Interviewer: The target is a bacteriophage tail fiber assembly protein from Salmonella, or possibly one domain of it: MTAEKNKKNKQFLNIKNFIPYAPEPDDTLFADAAYLKSEDGQDWYGCQQLFSADTLKITYDDNDVITCITHDVSGLWPAGQSVAELPDTDENRRADISCCWQFKDSKVVQRVYSPEELRRQAESKIERPGVDTG

The starting minibinder is: NPFEYVYGKSNEEEIQFVIDLLKERVKKVKSKGGKKKLKKQIELYIRQLEQKVKSGKISESNAEPYKEQLDALLEILKQ

Designer: Every structure and binding effect here comes from computation rather than measurement.

Interviewer: The first mutant is K30I, at a binder loop lysine that grazes target D32. What happens?

Designer: Predicted affinity falls sharply, and the binder has no reliable placement. So faint a contact doesn't explain that, though the loop may need a polar residue. The start remains the best design so far.

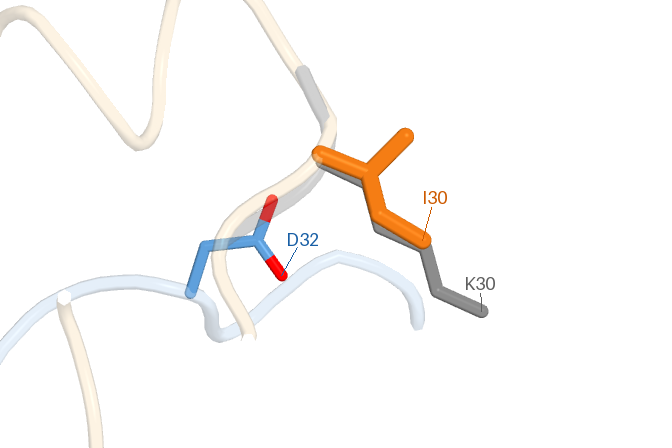
K30I is overlaid on the earlier pose near target D32, with the old side chain gray, the new one orange and target residues blue. Throughout, dashed lines are the polar contacts of just the one model drawn; a bond that most other predictions lack is treated as absent in the text.

Interviewer: And Y7F? That tyrosine in the binder's first helix rests against target I19 and E39.

Designer: It is a much poorer predicted binder. Phenylalanine touches target N17 instead, so the hydroxyl may help position the ring in this design.

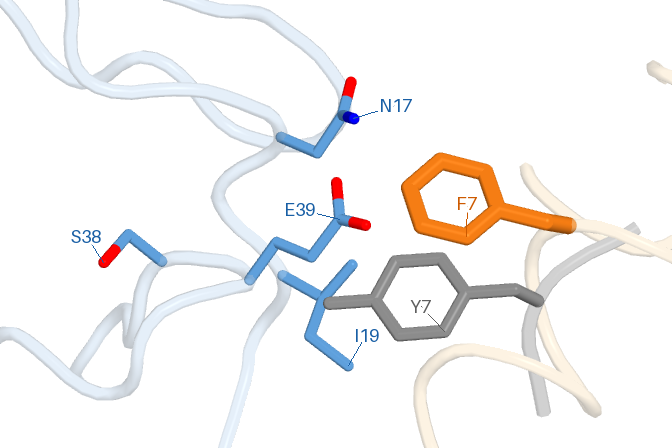
Y7F is shown with target N17, I19, S38 and E39.

Interviewer: Binder Q41, in the second helix, hydrogen-bonds to target Y45 and the A34 backbone, and lies against A34 and W77. What does Q41L do?

Designer: Predicted affinity is far lower, with no dependable pose. Leucine is similar in size, but its side chain cannot hydrogen-bond, which probably accounts for the loss.

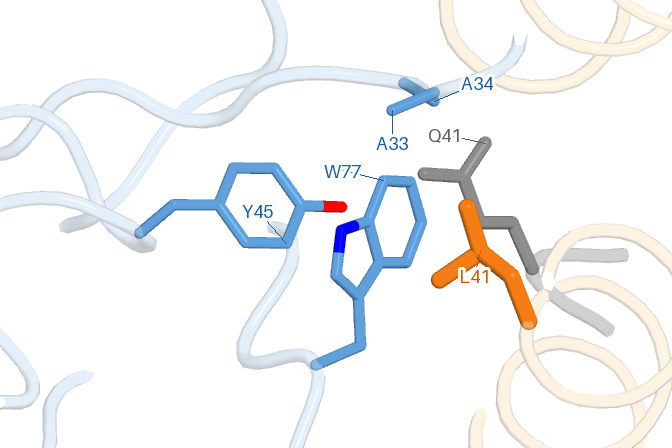
Q41L is shown with target A33, A34, Y45 and W77.

Interviewer: What about Y7L, replacing the ring that meets target I19 and E39?

Designer: Predicted affinity falls. Leucine only brushes target D62, while binder Q51 gains contact with target I97. Losing the tyrosine's packing may hurt, but the contacts don't explain why leucine costs less than phenylalanine.

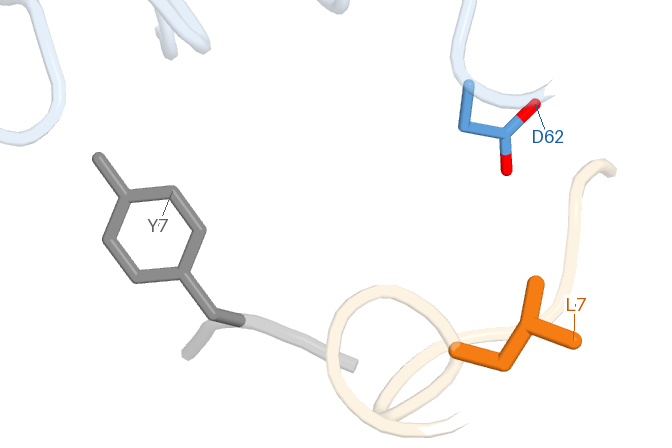
Y7L is shown near target D62, with the old binder overlaid on the new pose.

Interviewer: Binder E14, in the first helix, just reaches target A79 and G80. How does E14I fare?

Designer: It is a far poorer predicted binder, and its placement becomes uncertain. Those marginal contacts offer little explanation.

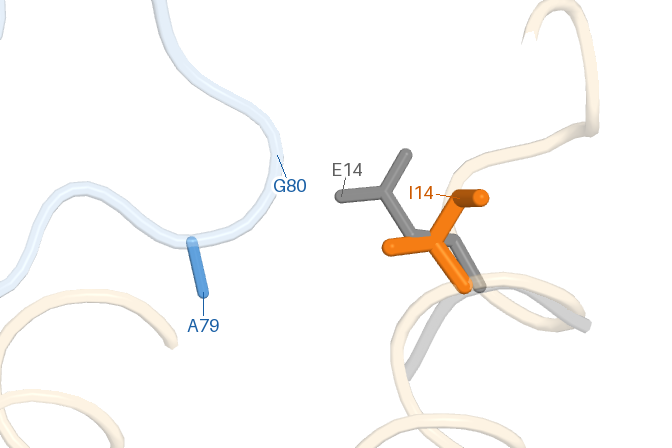
E14I is overlaid on the earlier pose beside target A79 and G80.

Interviewer: And E14S, a small polar residue at that same light contact?

Designer: Predicted affinity again falls steeply, without a trustworthy pose. Since both hydrophobic and polar replacements suffer, glutamate's charge may matter, or its greater tendency to form a helix.

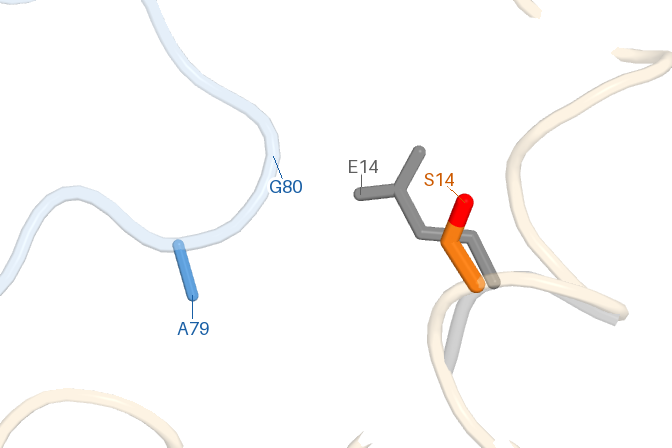
E14S is overlaid on the earlier pose beside target A79 and G80.

Interviewer: L38A trims a leucine in the binder's second helix that sits against target A33. What follows?

Designer: Predicted affinity is much lower, and no convincing pose emerges. Leucine's bulk probably fills space against the target and may also support the binder's fold. All these mutations are set aside.

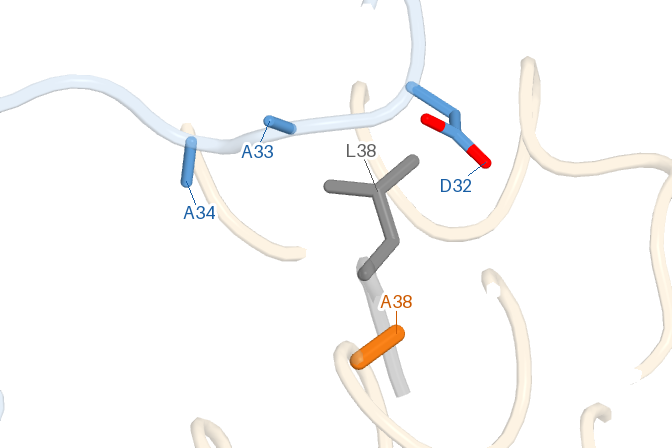
L38A is shown with target D32, A33 and A34.

Interviewer: Binder L21, in the first helix, contacts target P20 and A34. What does L21Y do?

Designer: Predicted affinity rises greatly, making this the best design so far. Tyrosine keeps both contacts, adds packing with the target's own Y21, and hydrogen-bonds to the backbone of target Y21 and Y35. The ring likely covers more surface while its hydroxyl reaches backbone groups that leucine cannot bond with.

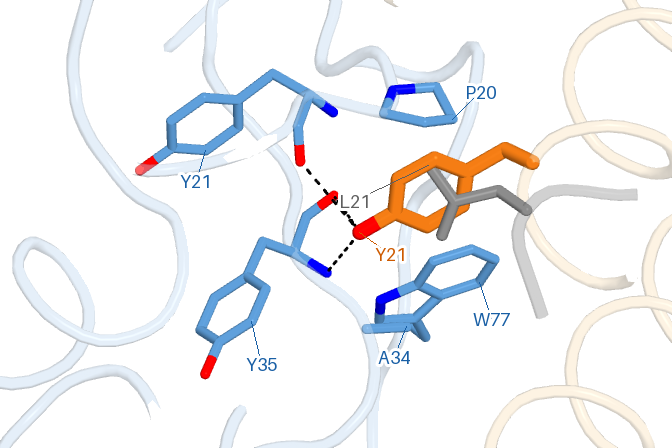
L21Y is shown with target P20, Y21, A34, Y35 and W77.

Interviewer: With L21Y carried forward, what about F3R? That first-helix phenylalanine skims target P20 and A22.

Designer: The mutant is a much poorer predicted binder. Arginine finds no lasting partner, although binder Q51 picks up target I97. The ring may help hold the binder together, but its light target contacts don't explain the drop.

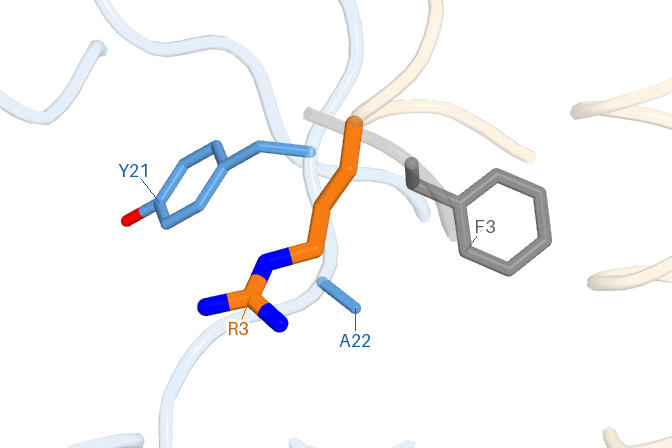
F3R is shown with target Y21 and A22.

Interviewer: Q41I changes the glutamine that bonds to target Y45 and A34 and lies against W77. What is the result?

Designer: Predicted affinity falls a long way, and the pose is unreliable. Like leucine, isoleucine cannot replace the amide's hydrogen bonds, and its branching may also strain the helix.

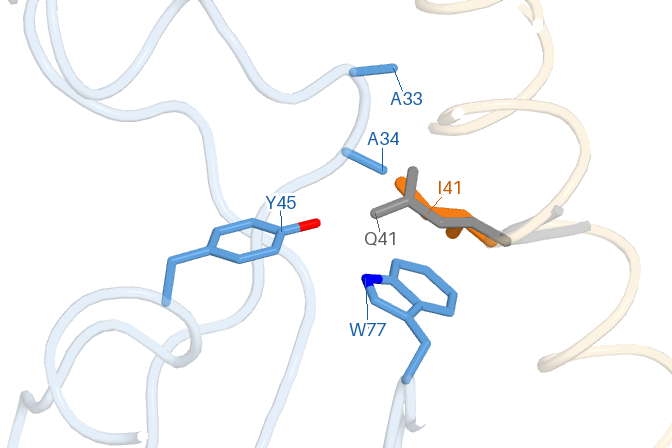
Q41I is overlaid on the earlier pose among target A33, A34, Y45 and W77.

Interviewer: Binder K37, in the second helix, leans on target A33 and Y45. How about K37M?

Designer: Predicted affinity is about the same. Methionine keeps those contacts and adds target F30, suggesting that a long chain matters more here than charge. The lysine stays.

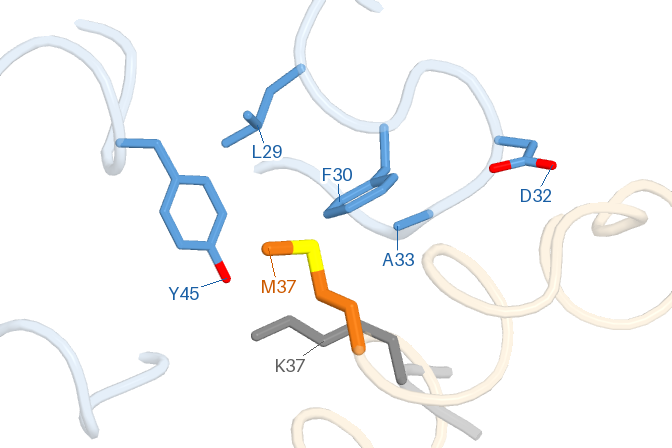
K37M is shown with target L29, F30, D32, A33 and Y45.

Interviewer: And K57H, where a binder loop lysine forms a salt bridge with target D62?

Designer: Predicted affinity is lower. Histidine touches and hydrogen-bonds to target D61 and N63, but the salt bridge goes. A mostly neutral ring probably suits this acidic loop less well than a positive charge.

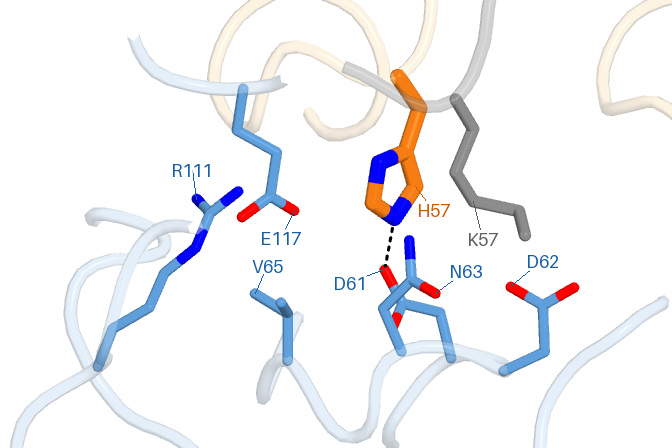
K57H is shown with target D61, D62, N63, V65 and R111.

Interviewer: Binder R25, in the first helix, hydrogen-bonds to the target's A33 backbone and rests on Y35. What does R25K change?

Designer: Predicted affinity hardly moves. Lysine preserves the bond and lies against target A33 instead of Y35, so either long, positive donor seems adequate. Arginine is retained.

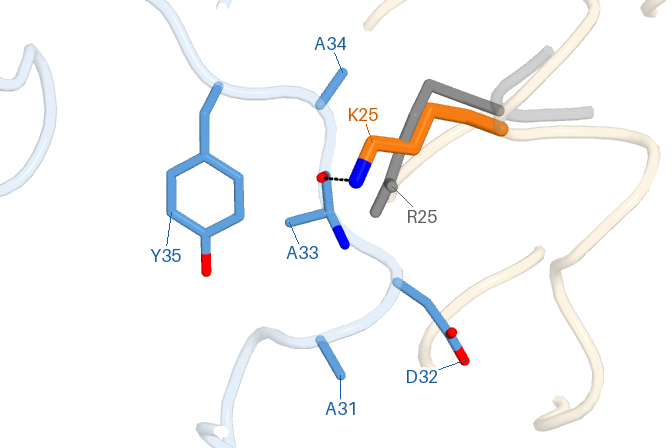
R25K is shown with target A31, D32, A33, A34 and Y35.

Interviewer: What about Q41M, putting a flexible chain in place of the glutamine bonded to target Y45 and A34?

Designer: It is a far poorer predicted binder, with no credible placement. Leucine, isoleucine and methionine differ in shape yet share this outcome, which points to the missing polar amide.

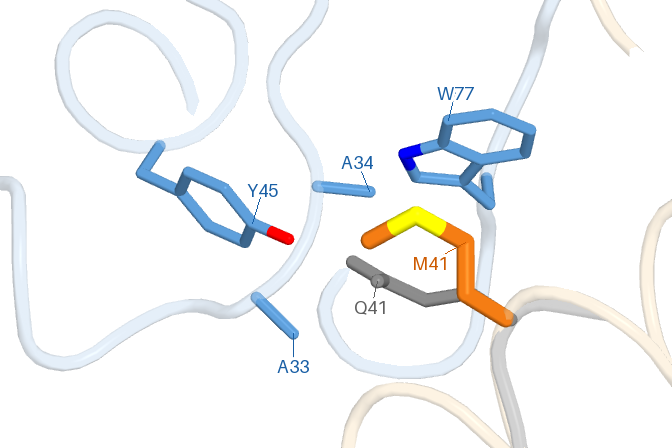
Q41M is overlaid on the earlier pose among target A33, A34, Y45 and W77.

Interviewer: E60D shortens a residue in the binder's third helix that has no persistent target contact. Any effect?

Designer: Predicted affinity is essentially unchanged. Aspartate also stays clear of the target and keeps the charge, which may be why. Binder Y7 loses target E39 at no apparent cost. The L21Y mutant is still the best design so far.

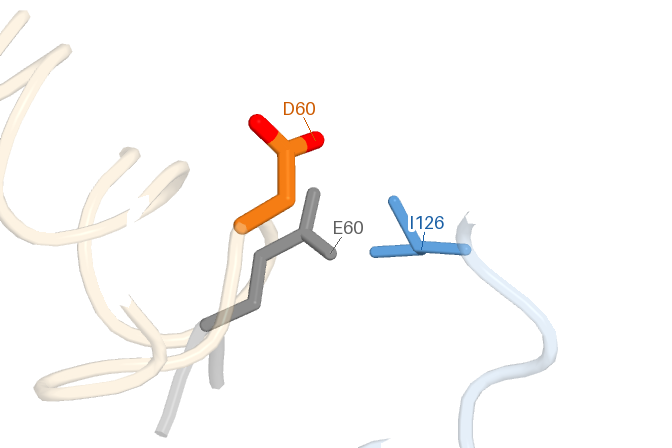
E60D is shown with target I126.

Interviewer: Binder S55, late in the second helix, touches target C99, and its backbone hydrogen-bonds to target R111. How does S55L fare?

Designer: Predicted affinity rises, and this becomes the best design so far. Leucine gives up the R111 bond but nestles against target V65 and C99, probably filling a hydrophobic patch that serine cannot.

Nearby, binder R47 reaches target I97, while binder Q48 and K54 gain backbone partners in target A79 and S98, respectively. Binder Y5 loses target I19, binder Y7 is off target E39, and binder Q41 loses its bond to target A34. The benefit may therefore partly reflect a shifted fit.

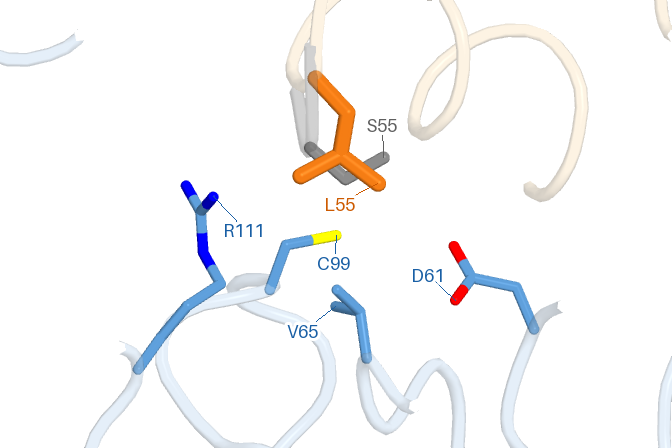
S55L is shown with target D61, V65, C99 and R111.

Interviewer: On L21Y/S55L, what about Q48E? That second-helix glutamine hydrogen-bonds to target Q81 and the backbone of W77 and A79.

Designer: Predicted affinity is lower. Glutamate keeps target Q81 but loses both backbone bonds, likely because it cannot donate hydrogen to carbonyls. Other contacts shuffle: binder Q41 regains target A34, for instance, while binder R47 and K54 lose target I97 and S98. Glutamine stays.

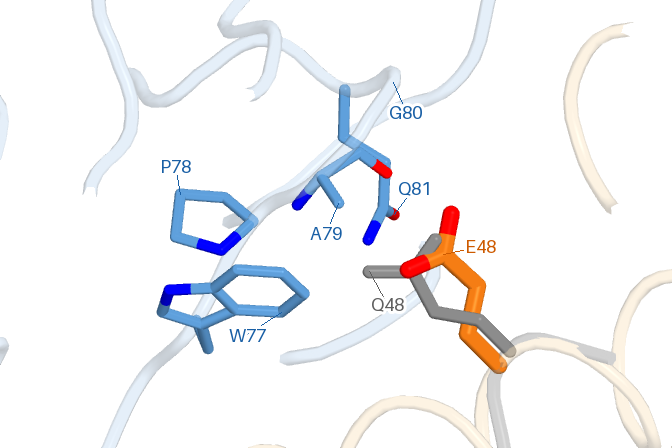
Q48E is shown with target W77, P78, A79, G80 and Q81.

Interviewer: And Y7S, now that binder Y7 has no consistent target contact?

Designer: Predicted affinity stays about level, so the mutation isn't kept. Serine has no steady partner either. Binder Y5 and Q41 recover target I19 and A34, while binder K57 loses its bond to target N63. Position 7 seems to matter less once its tyrosine has left the interface.

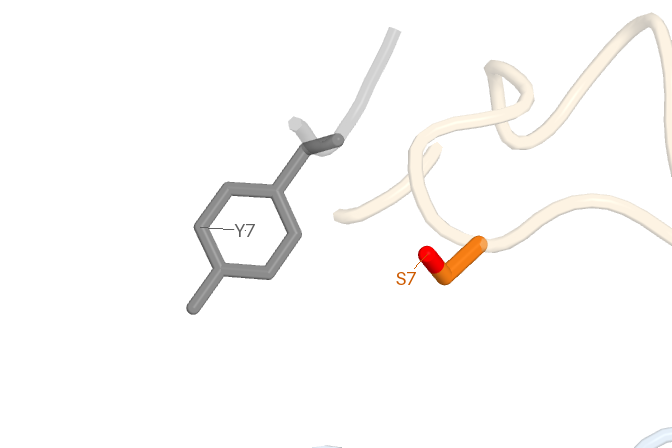
Y7S is shown with the old binder overlaid on the new pose and no target residue near enough to draw.

Interviewer: Which design is best overall?

Designer: L21Y/S55L is a far better predicted binder than the start, with a confidently modelled interface: NPFEYVYGKSNEEEIQFVIDYLKERVKKVKSKGGKKKLKKQIELYIRQLEQKVKLGKISESNAEPYKEQLDALLEILKQ

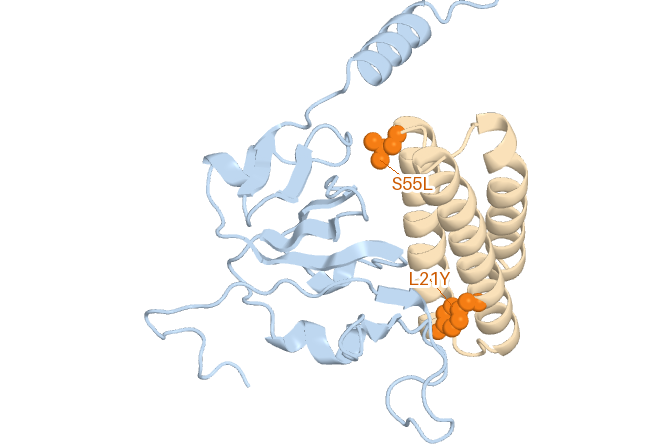
The final complex has the target in pale blue, the binder in pale orange and the changed side chains as orange spheres.

Interviewer: What does this target want from a binder?

Designer: The predictions favor hydrophobic packing combined with hydrogen bonds to the target's backbone. Binder F17, V18, L22 and Y45 together cover target P20, W77 and A79. Position 21 favors tyrosine, which both packs and bonds, and position 55 favors leucine against target V65 and C99.

Glutamine is preferred at binder 41, facing target Y45, and at 48, facing the backbone of target W77 and A79. Lysine at binder 57 suits target D61 and D62. Positions 25 and 37 tolerate lysine and methionine, respectively.

The predictions argue against hydrophobic residues at binder 41, a negative charge at 48, histidine at 57 and shrinking L38. They also favor keeping binder F3, E14 and K30, whose replacements carry large predicted costs despite their faint contact with the target.